Side-chain replacements in a minibinder against bacterial L-rhamnose mutarotase

Target, L-rhamnose mutarotase: MSKIRRFGCVVQVRPEKLEYYKALHANPWPEVNAMIKECNLRNFSIYYKSGLLFSYLEYMGDDYEADQKKMAAHLKTQEWWQETGPCQKSLDGEPDGTLWVEMEEIYHLD

Starting minibinder: DEAVRRRLRASGRRGSLTEEDREFFIRYLERLRDENPDDPFYQILIDSLRRIKDPEQAPYLAKYVMKIILNGGDAPPAF

Predicted starting complex, target first:
Amino acid sequence: MSKIRRFGCVVQVRPEKLEYYKALHANPWPEVNAMIKECNLRNFSIYYKSGLLFSYLEYMGDDYEADQKKMAAHLKTQEWWQETGPCQKSLDGEPDGTLWVEMEEIYHLD
Amino acid sequence: DEAVRRRLRASGRRGSLTEEDREFFIRYLERLRDENPDDPFYQILIDSLRRIKDPEQAPYLAKYVMKIILNGGDAPPAF
């Protein structure tokens, strides 16, 4: 039986890019949404507070690395990352270019 | 792969991907392609990096893709 993996992740948003980042997600690209679903990701939300972006999503596939490679090779997803990436800034204390960092899950209730 | 990580850190500090950085990442991907001849993934990425029209806006494609390659199943999803 496949196991659901949960991801809670965090990154900084550049303050001058926050409104653009929100606008991108208010009008998401259909091909990007479709690829996310094809890669077995679901319940995907992004939250903003105090200079930070928080994401939650679930992976329900059988081969996460293969699904990540599929997403990275998808041309429309690559174009999307060229729009969202410049809006993001790695957390203080993380290497530059890290961007999204997974948080430790300390509680879960089904 | 430490040399790749150093290049990613430097491009992050600049906020851009230089032509030299882009060629470095392409050479790294070419090596992986040659080591994995039945896997079309690496050539697709090479083609994508060559297609980028504005290297001064350094496509964050290089950052996300290289994280997936370097970290495998440990890389968090990008969005």

All structures and binding outcomes described here were predicted by computation, and none was measured.

1. When Ala78→Ile was made in the starting binder, predicted binding stayed about level. In the binder's C-terminal loop, alanine had rested against target Trp81. Isoleucine kept that contact and added a backbone hydrogen bond to it, while binder Lys67 lost its hydrogen bonds to the backbone of target Thr98 and Trp100. The larger hydrophobic side chain found no new partner, and gains and losses may have cancelled. The starting design remained the template, the best design so far and the basis for the next variant.

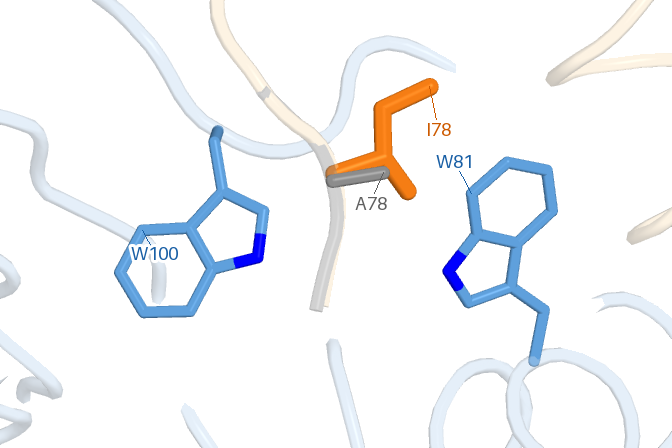
Ala78→Ile beside target Trp81 and Trp100, with the old side chain in gray, the new one in orange and target residues in blue. The close-ups each come from a single predicted structure, whose polar contacts are dashed; only those that persist from model to model count as bonds in the text.

2. With Arg51→Ala present, the binder's modelled hold on the target was essentially unchanged. The arginine, in helix 3, had only grazed target Leu75 and Gln78, and alanine made no lasting contact. The long, charged side chain apparently contributed little. The template was kept.

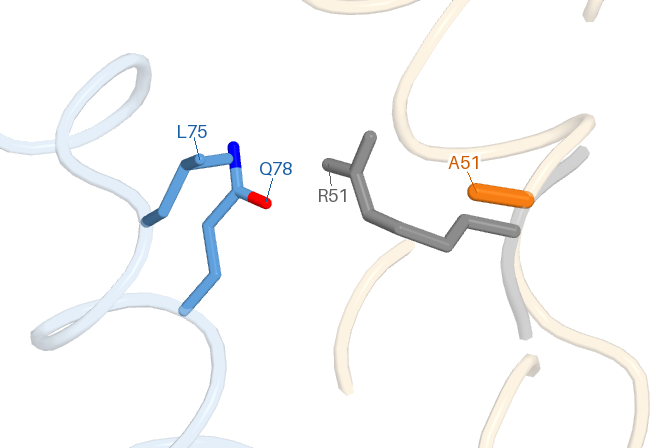
Arg51→Ala near target Leu75 and Gln78.

3. Ile68→Met was predicted to be about indistinguishable from the template. In helix 4, isoleucine had brushed target Gln68, Lys69, Ala72 and Trp81, whereas the longer, more flexible methionine settled against Gln68 and Lys69. Binder Asp74 gained a salt bridge to target Arg5, but binder Lys67 lost its hydrogen bonds to the target backbone, possibly offsetting the gains. The replacement was not carried forward.

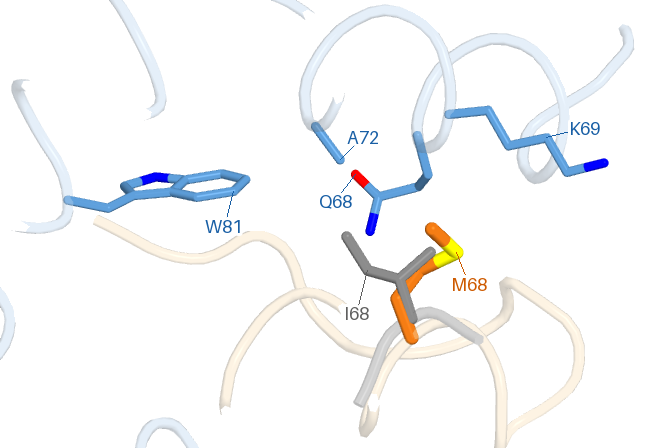
Ile68→Met among target Gln68, Lys69, Ala72 and Trp81.

4. In the Gln57→Arg variant, the computed interaction with the target was strengthened. Glutamine at this helix 4 position had no stable partner. Arginine lay along target Gln82 and formed a salt bridge with target Glu83, so its reach and positive charge probably suited this acidic spot on the target helix. Contacts around binder Phe79 also shifted. This variant became the template.

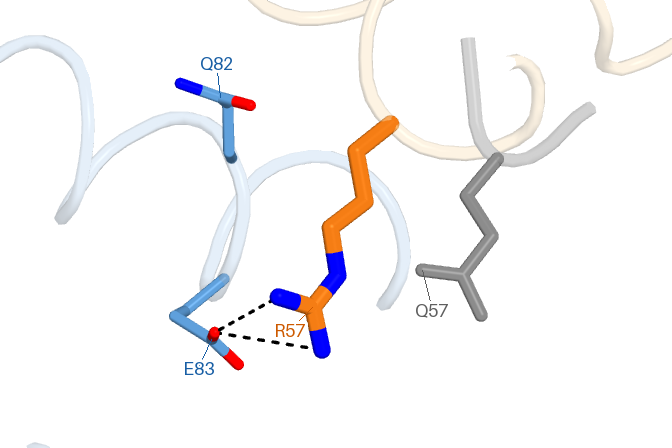
Gln57→Arg with target Gln82 and Glu83.

5. Gly73→Asn and Phe79→Trp were tried together, and binding held steady, per the model. Both lay in the C-terminal loop. Asparagine kept the backbone hydrogen bond to target Arg5 and also bonded to it through its side chain. Phenylalanine had touched target Phe44, Ser55, Leu57 and Trp100; tryptophan kept Phe44 but otherwise met Val32, Ile36, Met71 and Trp80. Backbone hydrogen bonds to target Thr84 and Gln88 persisted. This largely hydrophobic pocket seemed able to house either ring, but neither replacement was retained.

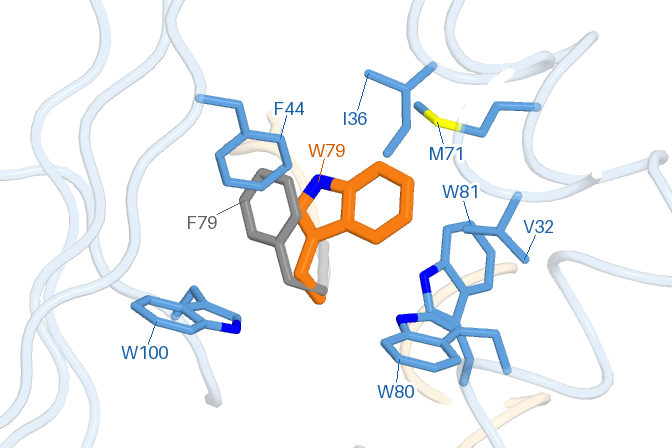
Phe79→Trp among target Val32, Ile36, Phe44, Met71, Trp80, Trp81 and Trp100.

6. When Leu45→Gln and Ala75→Thr were made, predicted binding went up. Leucine in helix 3 had made only glancing contact with target Ala72, Ala73 and Gln78. Glutamine, whose amide can both donate and accept hydrogen bonds, bonded to the Ala72 backbone and to Gln78. In the loop, threonine kept alanine's backbone hydrogen bond to target Tyr64 and added another to target Gln68. Better pairing of polar groups was a plausible cause, though the two replacements were not separated. Both entered the template.

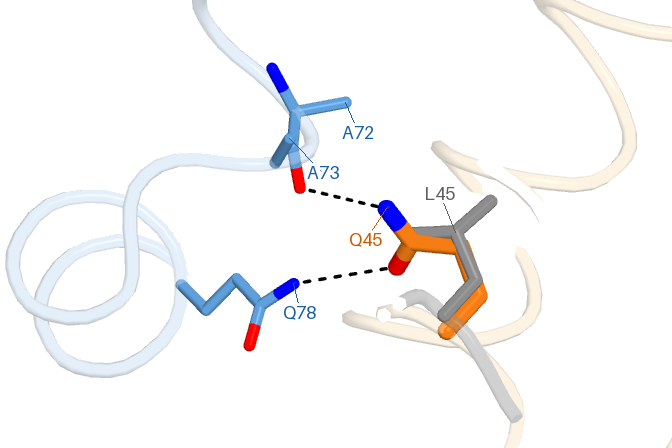
Leu45→Gln with target Ala72, Ala73 and Gln78.

7. With Gly12→Lys and Asp39→Gly present, the binder's predicted hold loosened. In helix 1, glycine had skimmed target Asp96 and Gly97, and lysine leaned against Gly97. At loop position 39, glycine removed the salt bridge that aspartate had made with target Lys69. Losing that charge pair seemed the likelier cause, although neither replacement was tested alone. Both were dropped.

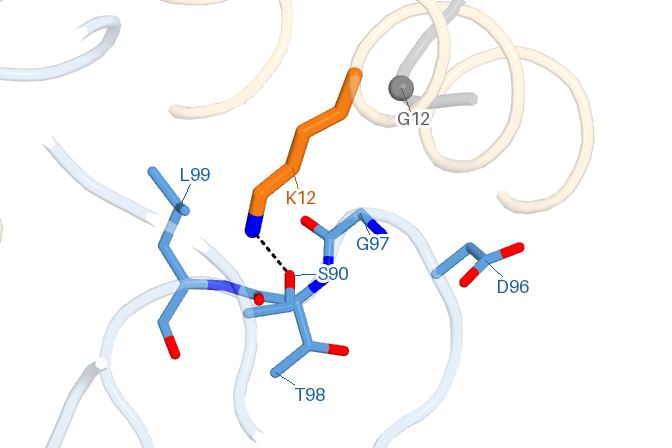
Gly12→Lys near target Ser90, Asp96, Gly97, Thr98 and Leu99.

8. Thr75→Ile came out in the model as roughly equal to the template. Both residues hydrogen-bonded to target Tyr64 and Gln68 through their backbone, which may explain why exchanging a hydroxyl-bearing side chain for a hydrophobic one mattered so little at this loop position. Threonine stayed.

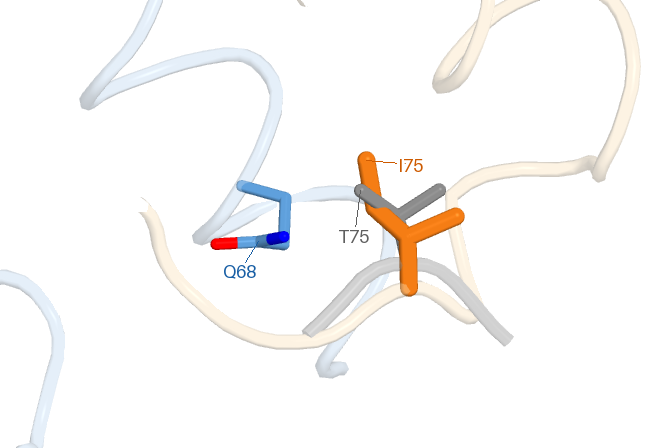
Thr75→Ile beside target Gln68.

9. In the variant combining Lys63→Leu and Tyr64→Gln, the predicted interaction was greatly strengthened. Both positions lay in helix 4. Lysine had contacted target Gly97 and Leu99, and leucine kept only Gly97; glutamine sat against target Trp81 as tyrosine had. Elsewhere, binder Arg9 met target Pro95, binder Arg13 formed a salt bridge with target Asp96, and binder Lys67 hydrogen-bonded to the backbone of target Gly97. Contacts at the replaced positions did not explain so large a gain. Trimming their bulk may have let the binder sit better against this target loop, but neither replacement could be credited alone. The pair joined the template.

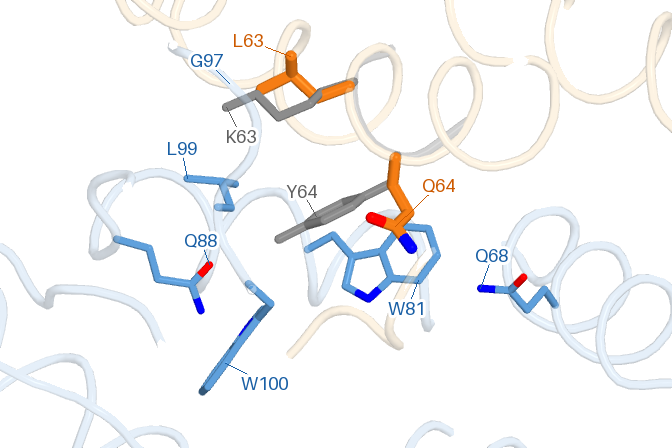
Tyr64→Gln and Lys63→Leu with target Gln68, Trp81, Gln88, Gly97, Leu99 and Trp100.

10. Gln64→Ser was tried, and binding dropped sharply, per the model. Serine still touched target Trp81, but binder Tyr60 lost target Leu99, and the hydrogen bonds from binder Lys67 to target Gly97 and from binder Gly73 to target Arg5 disappeared. Smaller was therefore not simply better. Glutamine may have offered a useful intermediate size, less bulky than tyrosine yet long enough to fill space that serine left open. It stayed in the template.

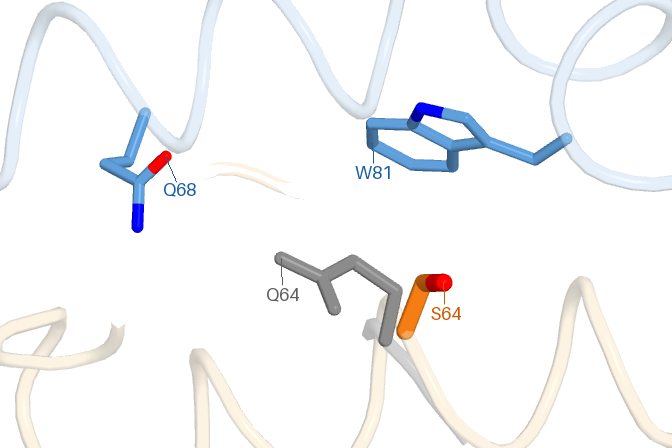
Gln64→Ser beside target Gln68 and Trp81.

11. When Phe41→Val was made, predicted binding fell steeply. The phenyl ring in helix 3 had lain against target Lys69 and Ala72, whereas valine scarcely reached Lys69 and Ala73. The ring probably covered the hydrocarbon stem of the lysine and the neighboring helix surface in a way that a short, branched side chain could not. New contacts from binder Leu61 and Ile68 did not compensate, and phenylalanine was kept.

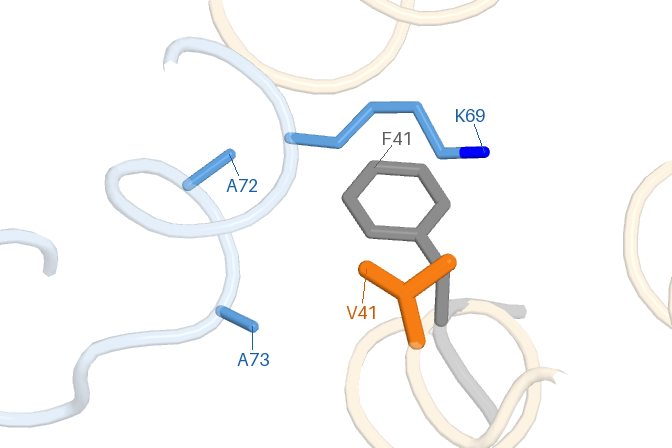
Phe41→Val with target Lys69, Ala72 and Ala73.

12. With Pro59→Tyr present, the binder's modelled hold tightened. Proline in helix 4 had no persistent target contact, and tyrosine only brushed target Gly97, so direct contact explained little. Binder Glu56 gained contact with target Pro86 and binder Leu63 with target Leu99, while binder Arg9 and Arg13 lost their grip on target Pro95 and Asp96. Proline restricts the backbone, and replacing it may have let the helix seat differently. This variant became the template.

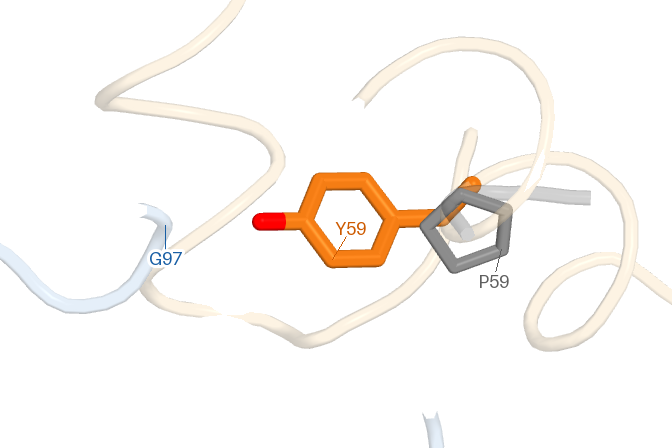
Pro59→Tyr near target Gly97.

13. Ile68→Phe was predicted to bind much like the template. Isoleucine by then rested on target Gln68, and the ring extended that contact to target Glu65 and Lys69. However, binder Gly73 and Thr75 lost backbone hydrogen bonds to target Arg5 and Gln68, respectively. As with methionine, broader contact here seemed to be traded against hydrogen bonds elsewhere. Isoleucine was retained.

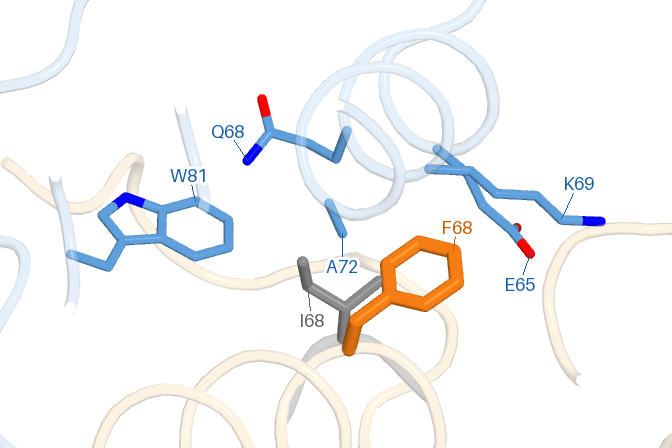
Ile68→Phe among target Glu65, Gln68, Lys69, Ala72 and Trp81.

14. In the variant combining Gln45→Phe and Tyr60→Leu, the computed interaction was weakened. Phenylalanine lay against target Lys69, Ala72 and Ala73 but could not reproduce glutamine's hydrogen bonds to Ala72 and Gln78. In helix 4, tyrosine had spanned target Gly85, Pro86 and Leu99, whereas leucine met Gln82 and Pro86. The lost hydrogen bonds, the lost aromatic surface or both could have been responsible. The template was unchanged.

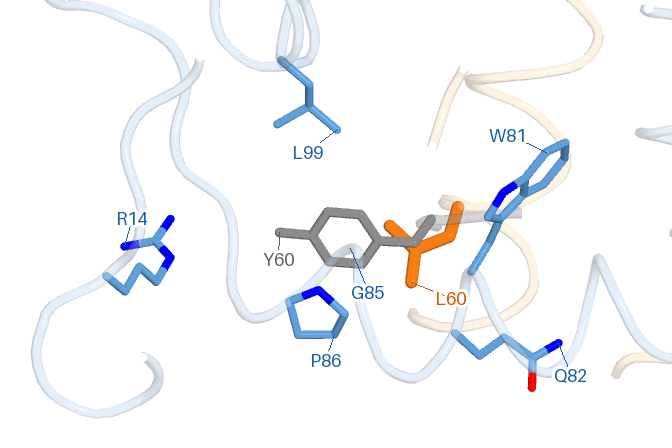
Tyr60→Leu with target Arg14, Trp81, Gln82, Gly85, Pro86 and Leu99.

15. Ile44→Trp and Pro76→Met were tried together, and binding declined, per the model. Tryptophan in helix 3 reached only target Ala73, as isoleucine had. In the C-terminal loop, methionine kept proline's contact with target Trp100 and added Phe7 and Cys9, while binder Tyr60 lost target Leu99. The added contacts may have been outweighed by a floppier loop without proline, or by an indole too large for its site. Neither replacement was kept.

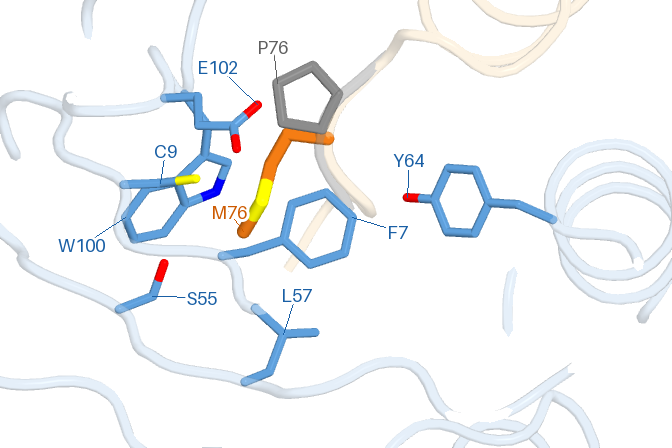
Pro76→Met near target Phe7, Cys9, Leu57, Tyr64 and Trp100.

16. When Arg13→Lys was made, predicted binding stayed about where it was. Both side chains in helix 1 carried a positive charge and only skimmed target Asp96, and no other contact changed, as might be expected of a conservative replacement at the edge of the interface. Arginine remained in the template.

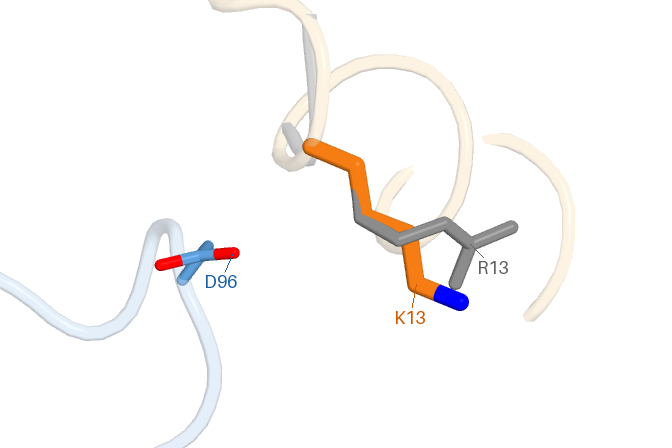
Arg13→Lys beside target Asp96.

17. With Gly12→Gln and Phe79→Ala present, the binder's predicted hold slackened. Glutamine in helix 1 rested against target Asp96 and Gly97, where glycine had hardly reached Asp96. At the C-terminus, alanine kept contact with target Phe44 and gained Trp100 but lost Ile36 and Met71, and its backbone bonded to target Tyr21 and His25 instead of Tyr21 and Gln88. Binder Ala78 also lost its backbone hydrogen bond to target Trp81. An underfilled hydrophobic pocket was a likely cause, although a cost at position 12 could not be excluded. Both replacements were left out.

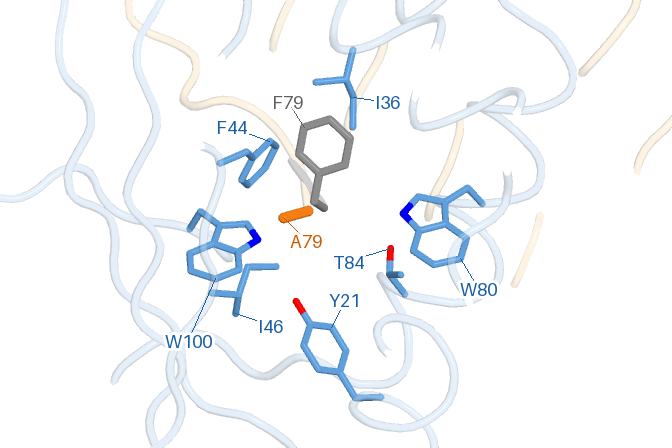
Phe79→Ala among target Tyr21, Ile36, Phe44, Ile46, Trp80, Thr84 and Trp100.

The best design overall was variant 12, which carried Leu45→Gln, Gln57→Arg, Pro59→Tyr, Lys63→Leu, Tyr64→Gln and Ala75→Thr. It was predicted to bind far better than the starting design, and its interface was modelled with confidence.

Final minibinder: DEAVRRRLRASGRRGSLTEEDREFFIRYLERLRDENPDDPFYQIQIDSLRRIKDPERAYYLALQVMKIILNGGDTPPAF

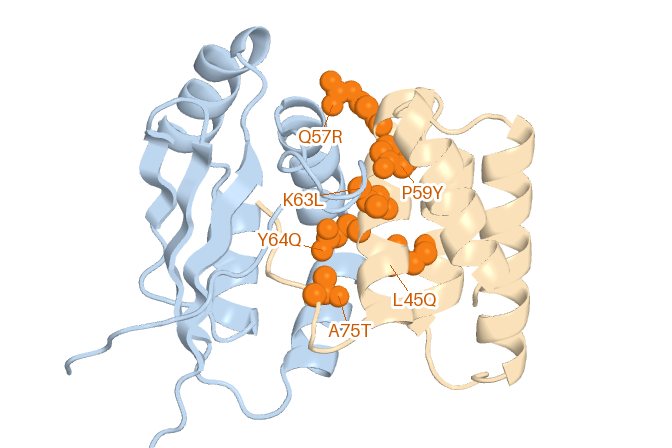
The whole final complex, with the target in pale blue, the binder in pale orange and side chains that differ from the start as orange spheres.

The predictions favored a binder that laid helices 3 and 4 against the target and tucked its C-terminal loop into a hydrophobic pocket. Single replacements gave the clearest preferences: a phenyl ring at binder position 41 against target Lys69 and Ala72, a long, positive side chain at 57 opposite target Glu83, glutamine over serine at 64 beside target Trp81, and tyrosine over proline at 59. Paired replacements suggested, less certainly, an acid at binder position 39 facing target Lys69, a hydrogen-bonding amide at 45, leucine at 63, proline at 76, and aromatic rings at 60, over target Pro86, and at 79, in the pocket.

The largest predicted losses came from shortening the side chains at binder positions 41 and 64, making those the clearest changes to avoid. The replacements tested singly at positions 13, 51, 68, 75 and 78 made little difference. Extra hydrophobic contact alone was not reliably rewarded, and the predictions tended to favor side chains that matched the local size and polarity of the target while preserving nearby hydrogen bonds.